# Substitutions in a minibinder against a Junduvirus TetR family regulator

A lone cysteine, the only one in the target sequence, sits at the start of a helix within the site considered here. The target is a TetR family transcriptional regulator from Junduvirus, possibly a single domain of it, and the binder is a 65-residue minibinder. All structures and outcomes come from computational prediction, and none is confirmed by experiment.

Target sequence: MTPVSYTNLNKLLLIRDIQDIAKTYINDDRSCRWIWKNKIADVYHIGYVTFMNYISVPSINAKIDEAIAKRESLNTKFKY

Starting binder sequence: QSLSADEIRRAIAKILNKIFANMLFAAAEVDNEAIARYAKNSLKILDRILDGDDDDYDDDEDEDQ

In silico complex, binder last:
Amino acid sequence: MTPVSYTNLNKLLLIRDIQDIAKTYINDDRSCRWIWKNKIADVYHIGYVTFMNYISVPSINAKIDEAIAKRESLNTKFKY
Amino acid sequence: QSLSADEIRRAIAKILNKIFANMLFAAAEVDNEAIARYAKNSLKILDRILDGDDDDYDDDEDEDQ
Repeated sequence: MTPVSYTNLNKLLLIRDIQDIAKTYINDDRSCRWIWKNKIADVYHIGYVTFMNYISVPSINAKIDEAIAKRESLNTKFKY
Repeated sequence: QSLSADEIRRAIAKILNKIFANMLFAAAEVDNEAIARYAKNSLKILDRILDGDDDDYDDDEDEDQ
């Protein structure tokens, strides 16, 4: 069991985008492999196993909110 | 006009695919990792039934050299 890294907001946003696309096509009687091959692979350049891991990440919006709050805290530390 | 065993297996797999896909996203909404992982693994098995085995799907190059 490998924890997903939450230190990269861009990766978390990517994961959420991919989850949203998968949710859209799930009700279309399409397999997850079909969704990956036809909607994901050429756009996001990820493999099937990575795609399946991304769509199974729980609580993605909460993880994004936490990452945003952390970035905001770091930005207030920076001065010119 | 008779359905082959393969056609019947594929029809059943489509039904199960929808069930497990809904289970995956429901489990992720309630933060249940074990159920989400079970549904994910079941979907990978169903994917092989529905679309065949294709090794170009693996992401073996995410380890940078």

The binder meets the target with two helices and an acidic tail. Its first helix lies against target Ala22, Lys23, Ile26, Ile55 and Ser56, and its second against target Cys32, Arg33, Tyr48 and Met52. Each mutant is made from the best design so far and compared with it.

## 1. Leu24Ala+Phe25Val

In the binder's first helix, Leu24 rests against target Ile55 and Ser56, and Phe25 against target Ala22, Lys23 and Ile26. Leu24Ala+Phe25Val is a predicted setback for binding and is discarded. The mutant has no reliably modelled position on the target. Shrinking both side chains probably leaves a largely nonpolar surface poorly covered, though their effects cannot be separated.

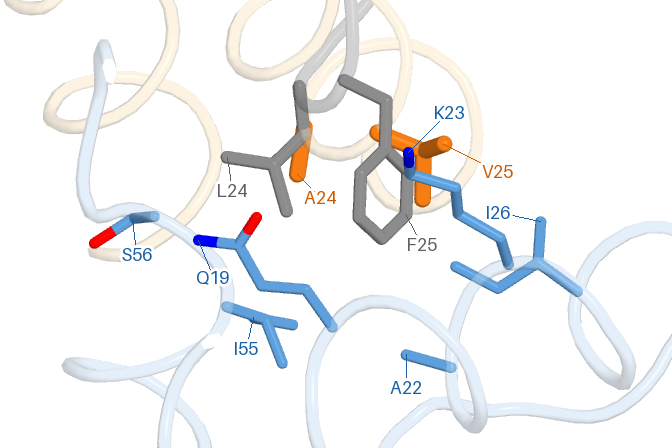
Leu24Ala+Phe25Val near target Ala22, Lys23, Ile26, Ile55 and Ser56, with old side chains in gray, new ones in orange and target residues in blue. The close-ups each come from a single predicted structure, whose polar contacts are dashed; the description keeps to bonds found in a majority of the models.

## 2. Lys44Gln+Asp54Glu

Binder Lys44, in the second helix, lies against target Tyr48 and Met52, while Asp54 in the tail forms a salt bridge with target Lys37. The mutant is predicted to be comparable to the best design so far and is not kept. Gln44 touches the same residues, and Glu54 only grazes target Arg33 and Lys37. Neither the charge at position 44 nor the salt bridge appears essential.

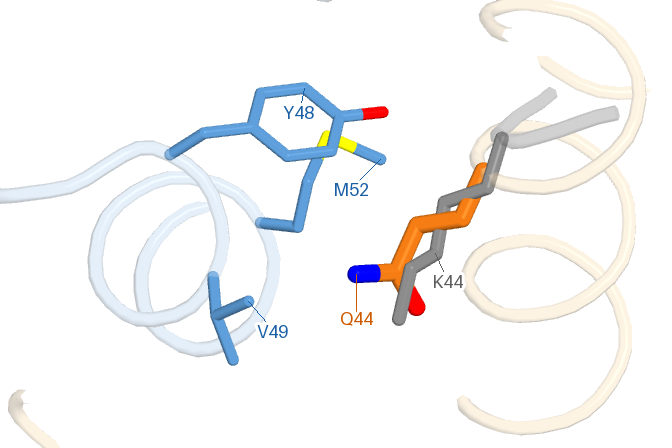
Lys44Gln beside target Tyr48, Val49 and Met52.

## 3. Phe25Leu+Lys40Leu

Binder Phe25 covers target Ala22, Lys23 and Ile26. Lys40, in the second helix, runs along target Met52 and Ser56 and hydrogen-bonds to Asn53. Swapping in leucine at both positions is expected to leave a weaker binder, and the pair is dropped. The modelled arrangement is too uncertain to assign contacts. Leucine offers neither a broad ring nor a hydrogen-bonding tip, and either loss could be responsible.

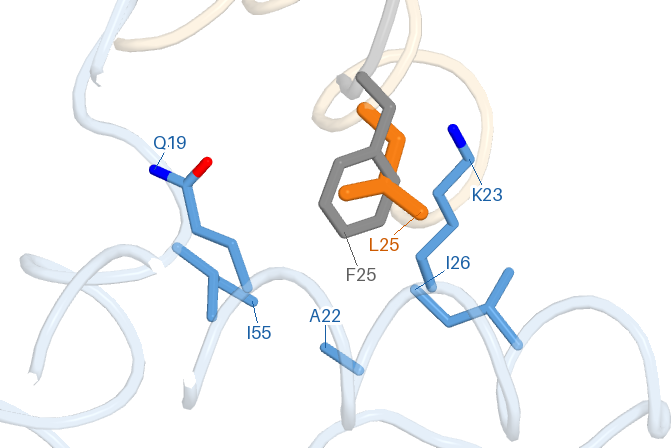
Phe25Leu near target Ala22, Lys23, Ile26 and Ile55.

## 4. Lys40Arg+Asp51Glu

Binder Lys40 hydrogen-bonds to target Asn53, and Asp51, in the same helix, hydrogen-bonds to target Ser31 and leans on Arg33. Introducing Lys40Arg+Asp51Glu decreases predicted affinity, so neither is retained. No dependable complex emerges. Both substitutions preserve charge but lengthen the side chain, which suggests that at least one position needs a particular reach or shape.

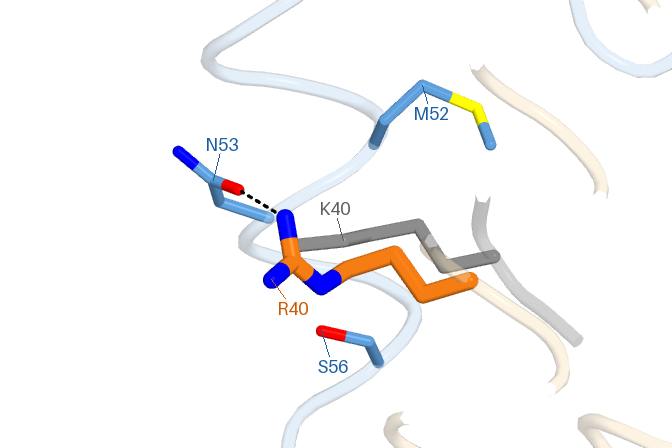
Lys40Arg beside target Met52, Asn53 and Ser56.

## 5. Tyr57Val

Tyr57, in the binder's tail, only brushes target Arg33. Tyr57Val is a neutral change for predicted binding and is not adopted. Val57 has no persistent contact with the target, while binder Lys14 comes to touch target Asp29. The tyrosine ring probably contributes little.

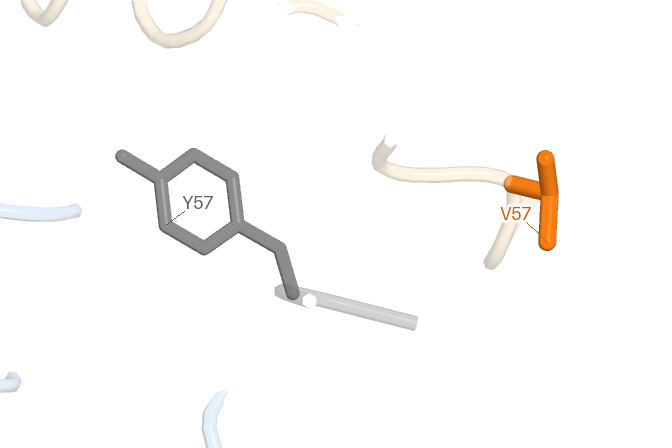
Tyr57Val, with the old binder superimposed on the new pose and no target residue close enough to draw.

## 6. Ala21Gly+Lys44Met

Ala21, in the binder's first helix, sits against target Ile26, and Lys44 against target Tyr48 and Met52. The mutant is predicted to bind more strongly and becomes the best design so far. Gly21 retains only a faint contact with Ile26, while Met44 keeps the lysine's partners.

A flexible, nonpolar methionine plausibly suits this aromatic and sulfur-containing patch better than a polar side chain, consistent with the lack of gain in the Gln44 mutant. Glycine might instead let the helix settle differently, and neither substitution is tested alone.

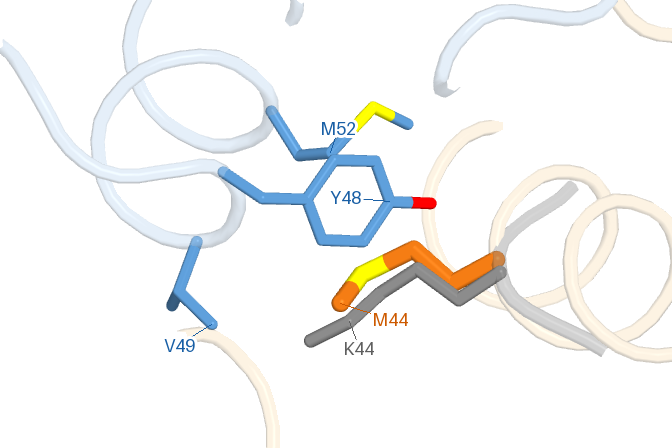
Lys44Met beside target Tyr48, Val49 and Met52.

## 7. Lys18Asp+Phe25Ile

In the current design, Lys18 of the first helix forms a salt bridge with target Asp29, and Phe25 contacts target Ala22 and Lys23. Swapping in Lys18Asp+Phe25Ile gives a weaker predicted binder, which is set aside. Its placement on the target is unresolved. Asp18 may be repelled by target Asp29, and the branched isoleucine may be a poor replacement for a flat ring.

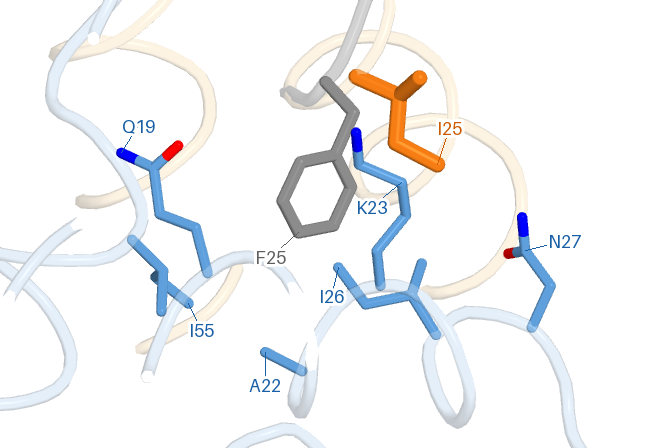
Phe25Ile near target Ala22, Lys23, Ile26 and Ile55.

## 8. Leu43Gln+Asp58Gln

Leu43, in the binder's second helix, rests on target Cys32, while Asp58 in the tail lightly touches target Trp36, Gly47 and Tyr48. Introducing both glutamines lowers predicted affinity, and they are not carried forward. Gln43 reaches Cys32 and also target Met52, whereas Gln58 makes no lasting contact. A polar amide probably suits these sulfur-containing side chains less well than leucine, despite touching both, although the tail substitution may contribute.

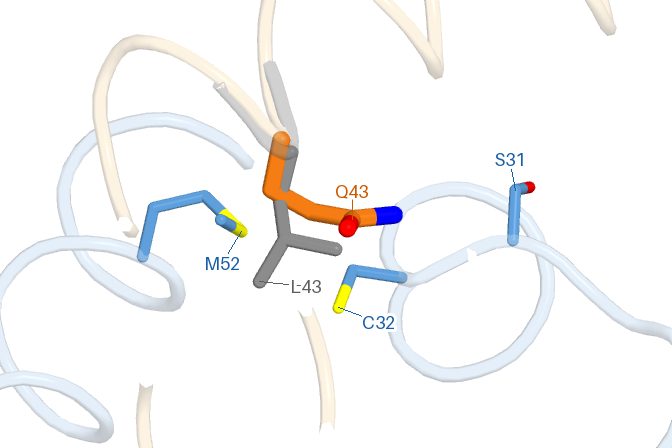
Leu43Gln beside target Ser31, Cys32 and Met52.

## 9. Asn22Thr+Asp59Met

Asn22, in the binder's first helix, grazes target Ile26 and Asn27, and Asp59 in the tail lies against target Tyr48 and Val49. Asn22Thr+Asp59Met is computed to be neutral for binding and is not kept. Thr22 has no steady partner, and Met59 only skims Tyr48. The lost contacts seem to be peripheral.

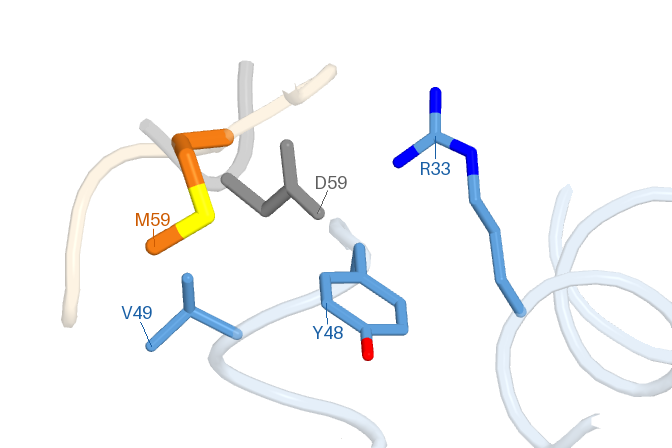
Asp59Met near target Arg33, Tyr48 and Val49.

## 10. Glu33Asp

Glu33, early in the binder's second helix, lies against target Pro58. The mutant is a comparable binder in the prediction, so glutamate stays. The shorter aspartate hardly reaches the proline, suggesting that this contact adds little.

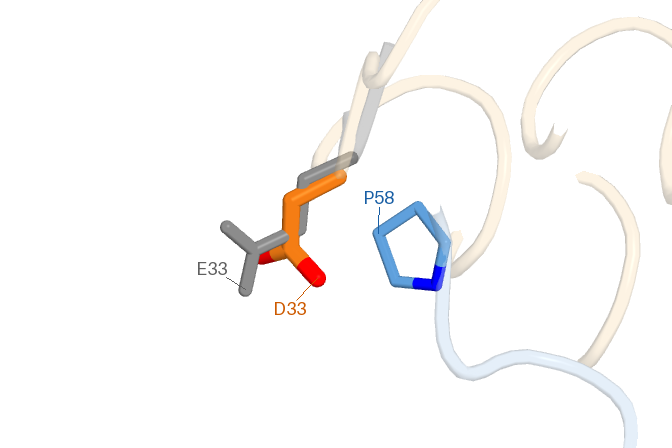
Glu33Asp beside target Pro58.

## 11. Phe25Tyr+Asp31Lys

Binder Phe25 contacts target Ala22 and Lys23, while Asp31, in the loop between the helices, touches and hydrogen-bonds to target Ser59. Swapping in Phe25Tyr+Asp31Lys is expected to weaken binding, and the pair is rejected. The mutant cannot be placed with confidence. The added hydroxyl may be hard to accommodate at position 25, or a long, positive side chain may be unsuitable beside Ser59.

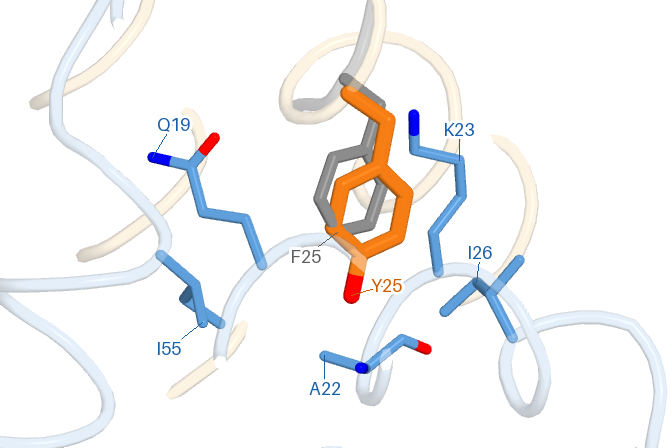
Phe25Tyr near target Ala22, Lys23, Ile26 and Ile55.

## 12. Asp56His

Asp56, in the binder's tail, rests against target Trp36. Introducing histidine leaves predicted affinity essentially unchanged, and the substitution is not retained. His56 makes no consistent target contact. As at the neighboring position 57, a tail contact appears to be dispensable.

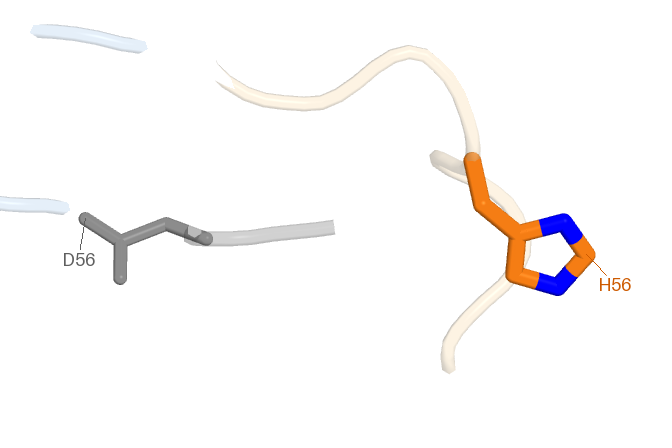
Asp56His, with the old binder superimposed on the new pose and no target residue close enough to draw.

## 13. Ala28Val

Ala28, near the end of the binder's first helix, forms a backbone-to-backbone hydrogen bond with target Ser59. Ala28Val is a predicted improvement for binding and joins Gly21 and Met44 in the best design so far. Valine preserves the hydrogen bond and adds contacts with target Ser56, Val57 and Pro58. The gain belongs to this single substitution, whose extra methyl groups probably fill space that alanine leaves empty.

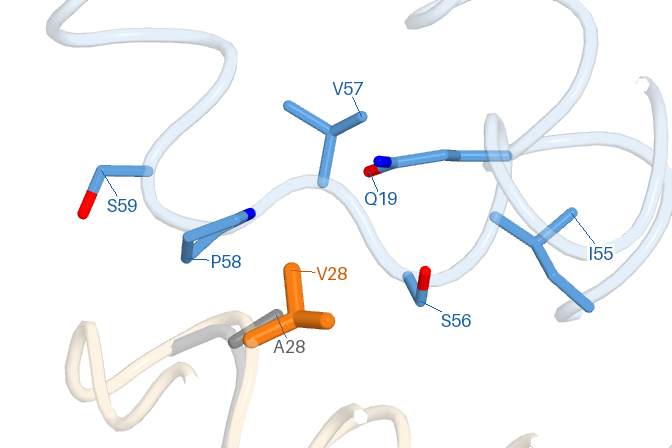
Ala28Val beside target Ser56, Val57, Pro58 and Ser59.

## 14. Lys18Tyr+Leu43Ser

Binder Lys18 pairs with target Asp29, and Leu43 covers target Cys32. The mutant is predicted to bind far more weakly than the best design so far and is discarded. No trustworthy binding geometry is obtained. Serine, like glutamine earlier, puts a polar group beside Cys32, and it also removes bulk. Tyr18 cannot form the salt bridge and may share responsibility.

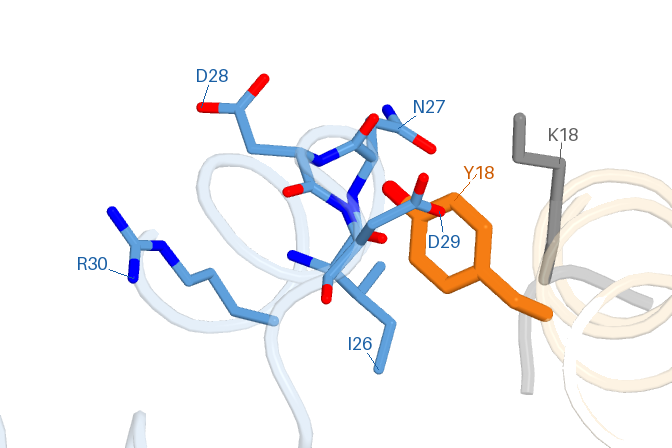
Lys18Tyr near target Ile26, Asn27, Asp29 and Arg30, with the mutant superimposed on the earlier design's pose.

## 15. Leu24Phe+Val28His

Binder Leu24 contacts target Ile55 and Ser56. One turn along, Val28 lies against target Ser56, Val57 and Pro58 and makes the backbone hydrogen bond with Ser59. Swapping in Leu24Phe+Val28His leaves a much weaker predicted binder, and neither is kept. The complex is not modelled convincingly. Placing rings at both positions probably crowds a stretch that accommodates smaller aliphatic side chains.

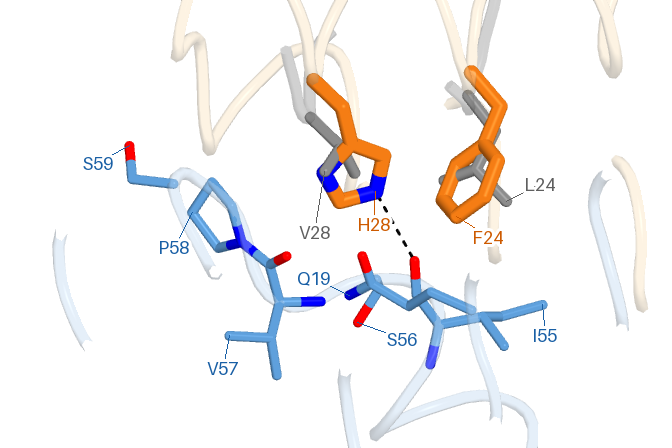
Leu24Phe+Val28His near target Ile55, Ser56, Val57, Pro58 and Ser59.

## 16. Asn17His+Asp31Gly

Asn17, in the binder's first helix, now only brushes target Arg30 and Ser31, while Asp31 in the connecting loop hydrogen-bonds to target Ser59. Introducing Asn17His+Asp31Gly greatly increases predicted affinity, and both are carried forward.

His17 lies against target Ser31 and Cys32 and hydrogen-bonds to the Cys32 backbone. Gly31 only grazes target Pro58 and Ser59, and binder Leu43 gains contact with target Met52. Salt bridges from binder Lys18 to target Asp29 and from binder Asp56 to target Lys37 disappear, so neither seems necessary. Histidine may help by combining a flat surface with a hydrogen bond, and glycine by relaxing the loop, but their contributions are not separated.

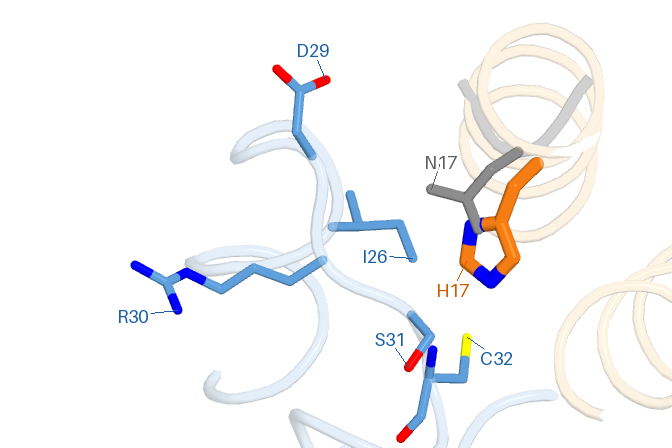
Asn17His near target Arg30, Ser31 and Cys32.

## The final design

The best design overall carries Asn17His+Ala21Gly+Ala28Val+Asp31Gly+Lys44Met. It is predicted to bind far better than the starting design, with a confidently modelled interface.

Final binder sequence: QSLSADEIRRAIAKILHKIFGNMLFAAVEVGNEAIARYAKNSLMILDRILDGDDDDYDDDEDEDQ

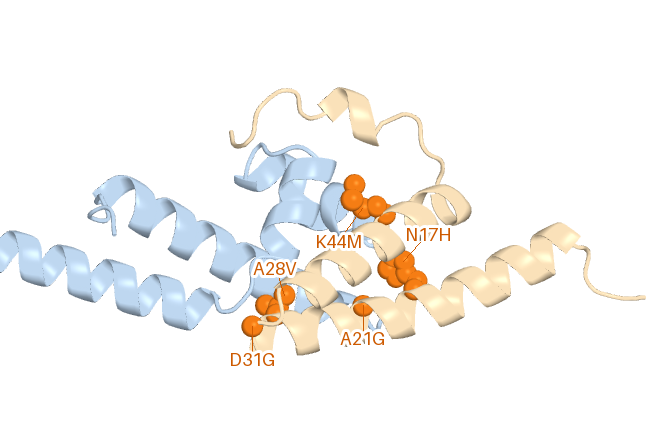
The final complex, with the target in pale blue, the binder in pale orange and side chains that differ from the start as orange spheres.

## What the predictions favor at this site

Around target Cys32 and Met52, the predictions favor nonpolar side chains on the binder's second helix, namely Leu43 and Met44, the latter also meeting target Tyr48. Hydrogen bonds surround this patch: binder His17 to the Cys32 backbone, Lys40 to target Asn53, and Asp51 to target Ser31. Binder Asp47 bonds to target Tyr48 and the backbones of Cys32 and Arg33, although its importance is untested.

On the first helix, they favor Phe25 against target Ala22, Lys23, Ile26 and Ile55, with moderately sized aliphatic residues, Leu24 and Val28, along target Ile55 to Val57. Val28 is the only gain traced to a single substitution. Glycines at binder positions 21 and 31 accompany predicted gains without being isolated as their cause.

The predictions argue against replacing binder Phe25 or Lys40, making position 43 polar, shrinking Leu24, lengthening Asp51, or placing rings at both 24 and 28. Each warning rests on paired substitutions, with Phe25 supported most repeatedly. Changes at binder position 33 and tail positions 54, 56, 57 and 59 make little predicted difference, so the favored interface rests chiefly on the close fit of the two helices.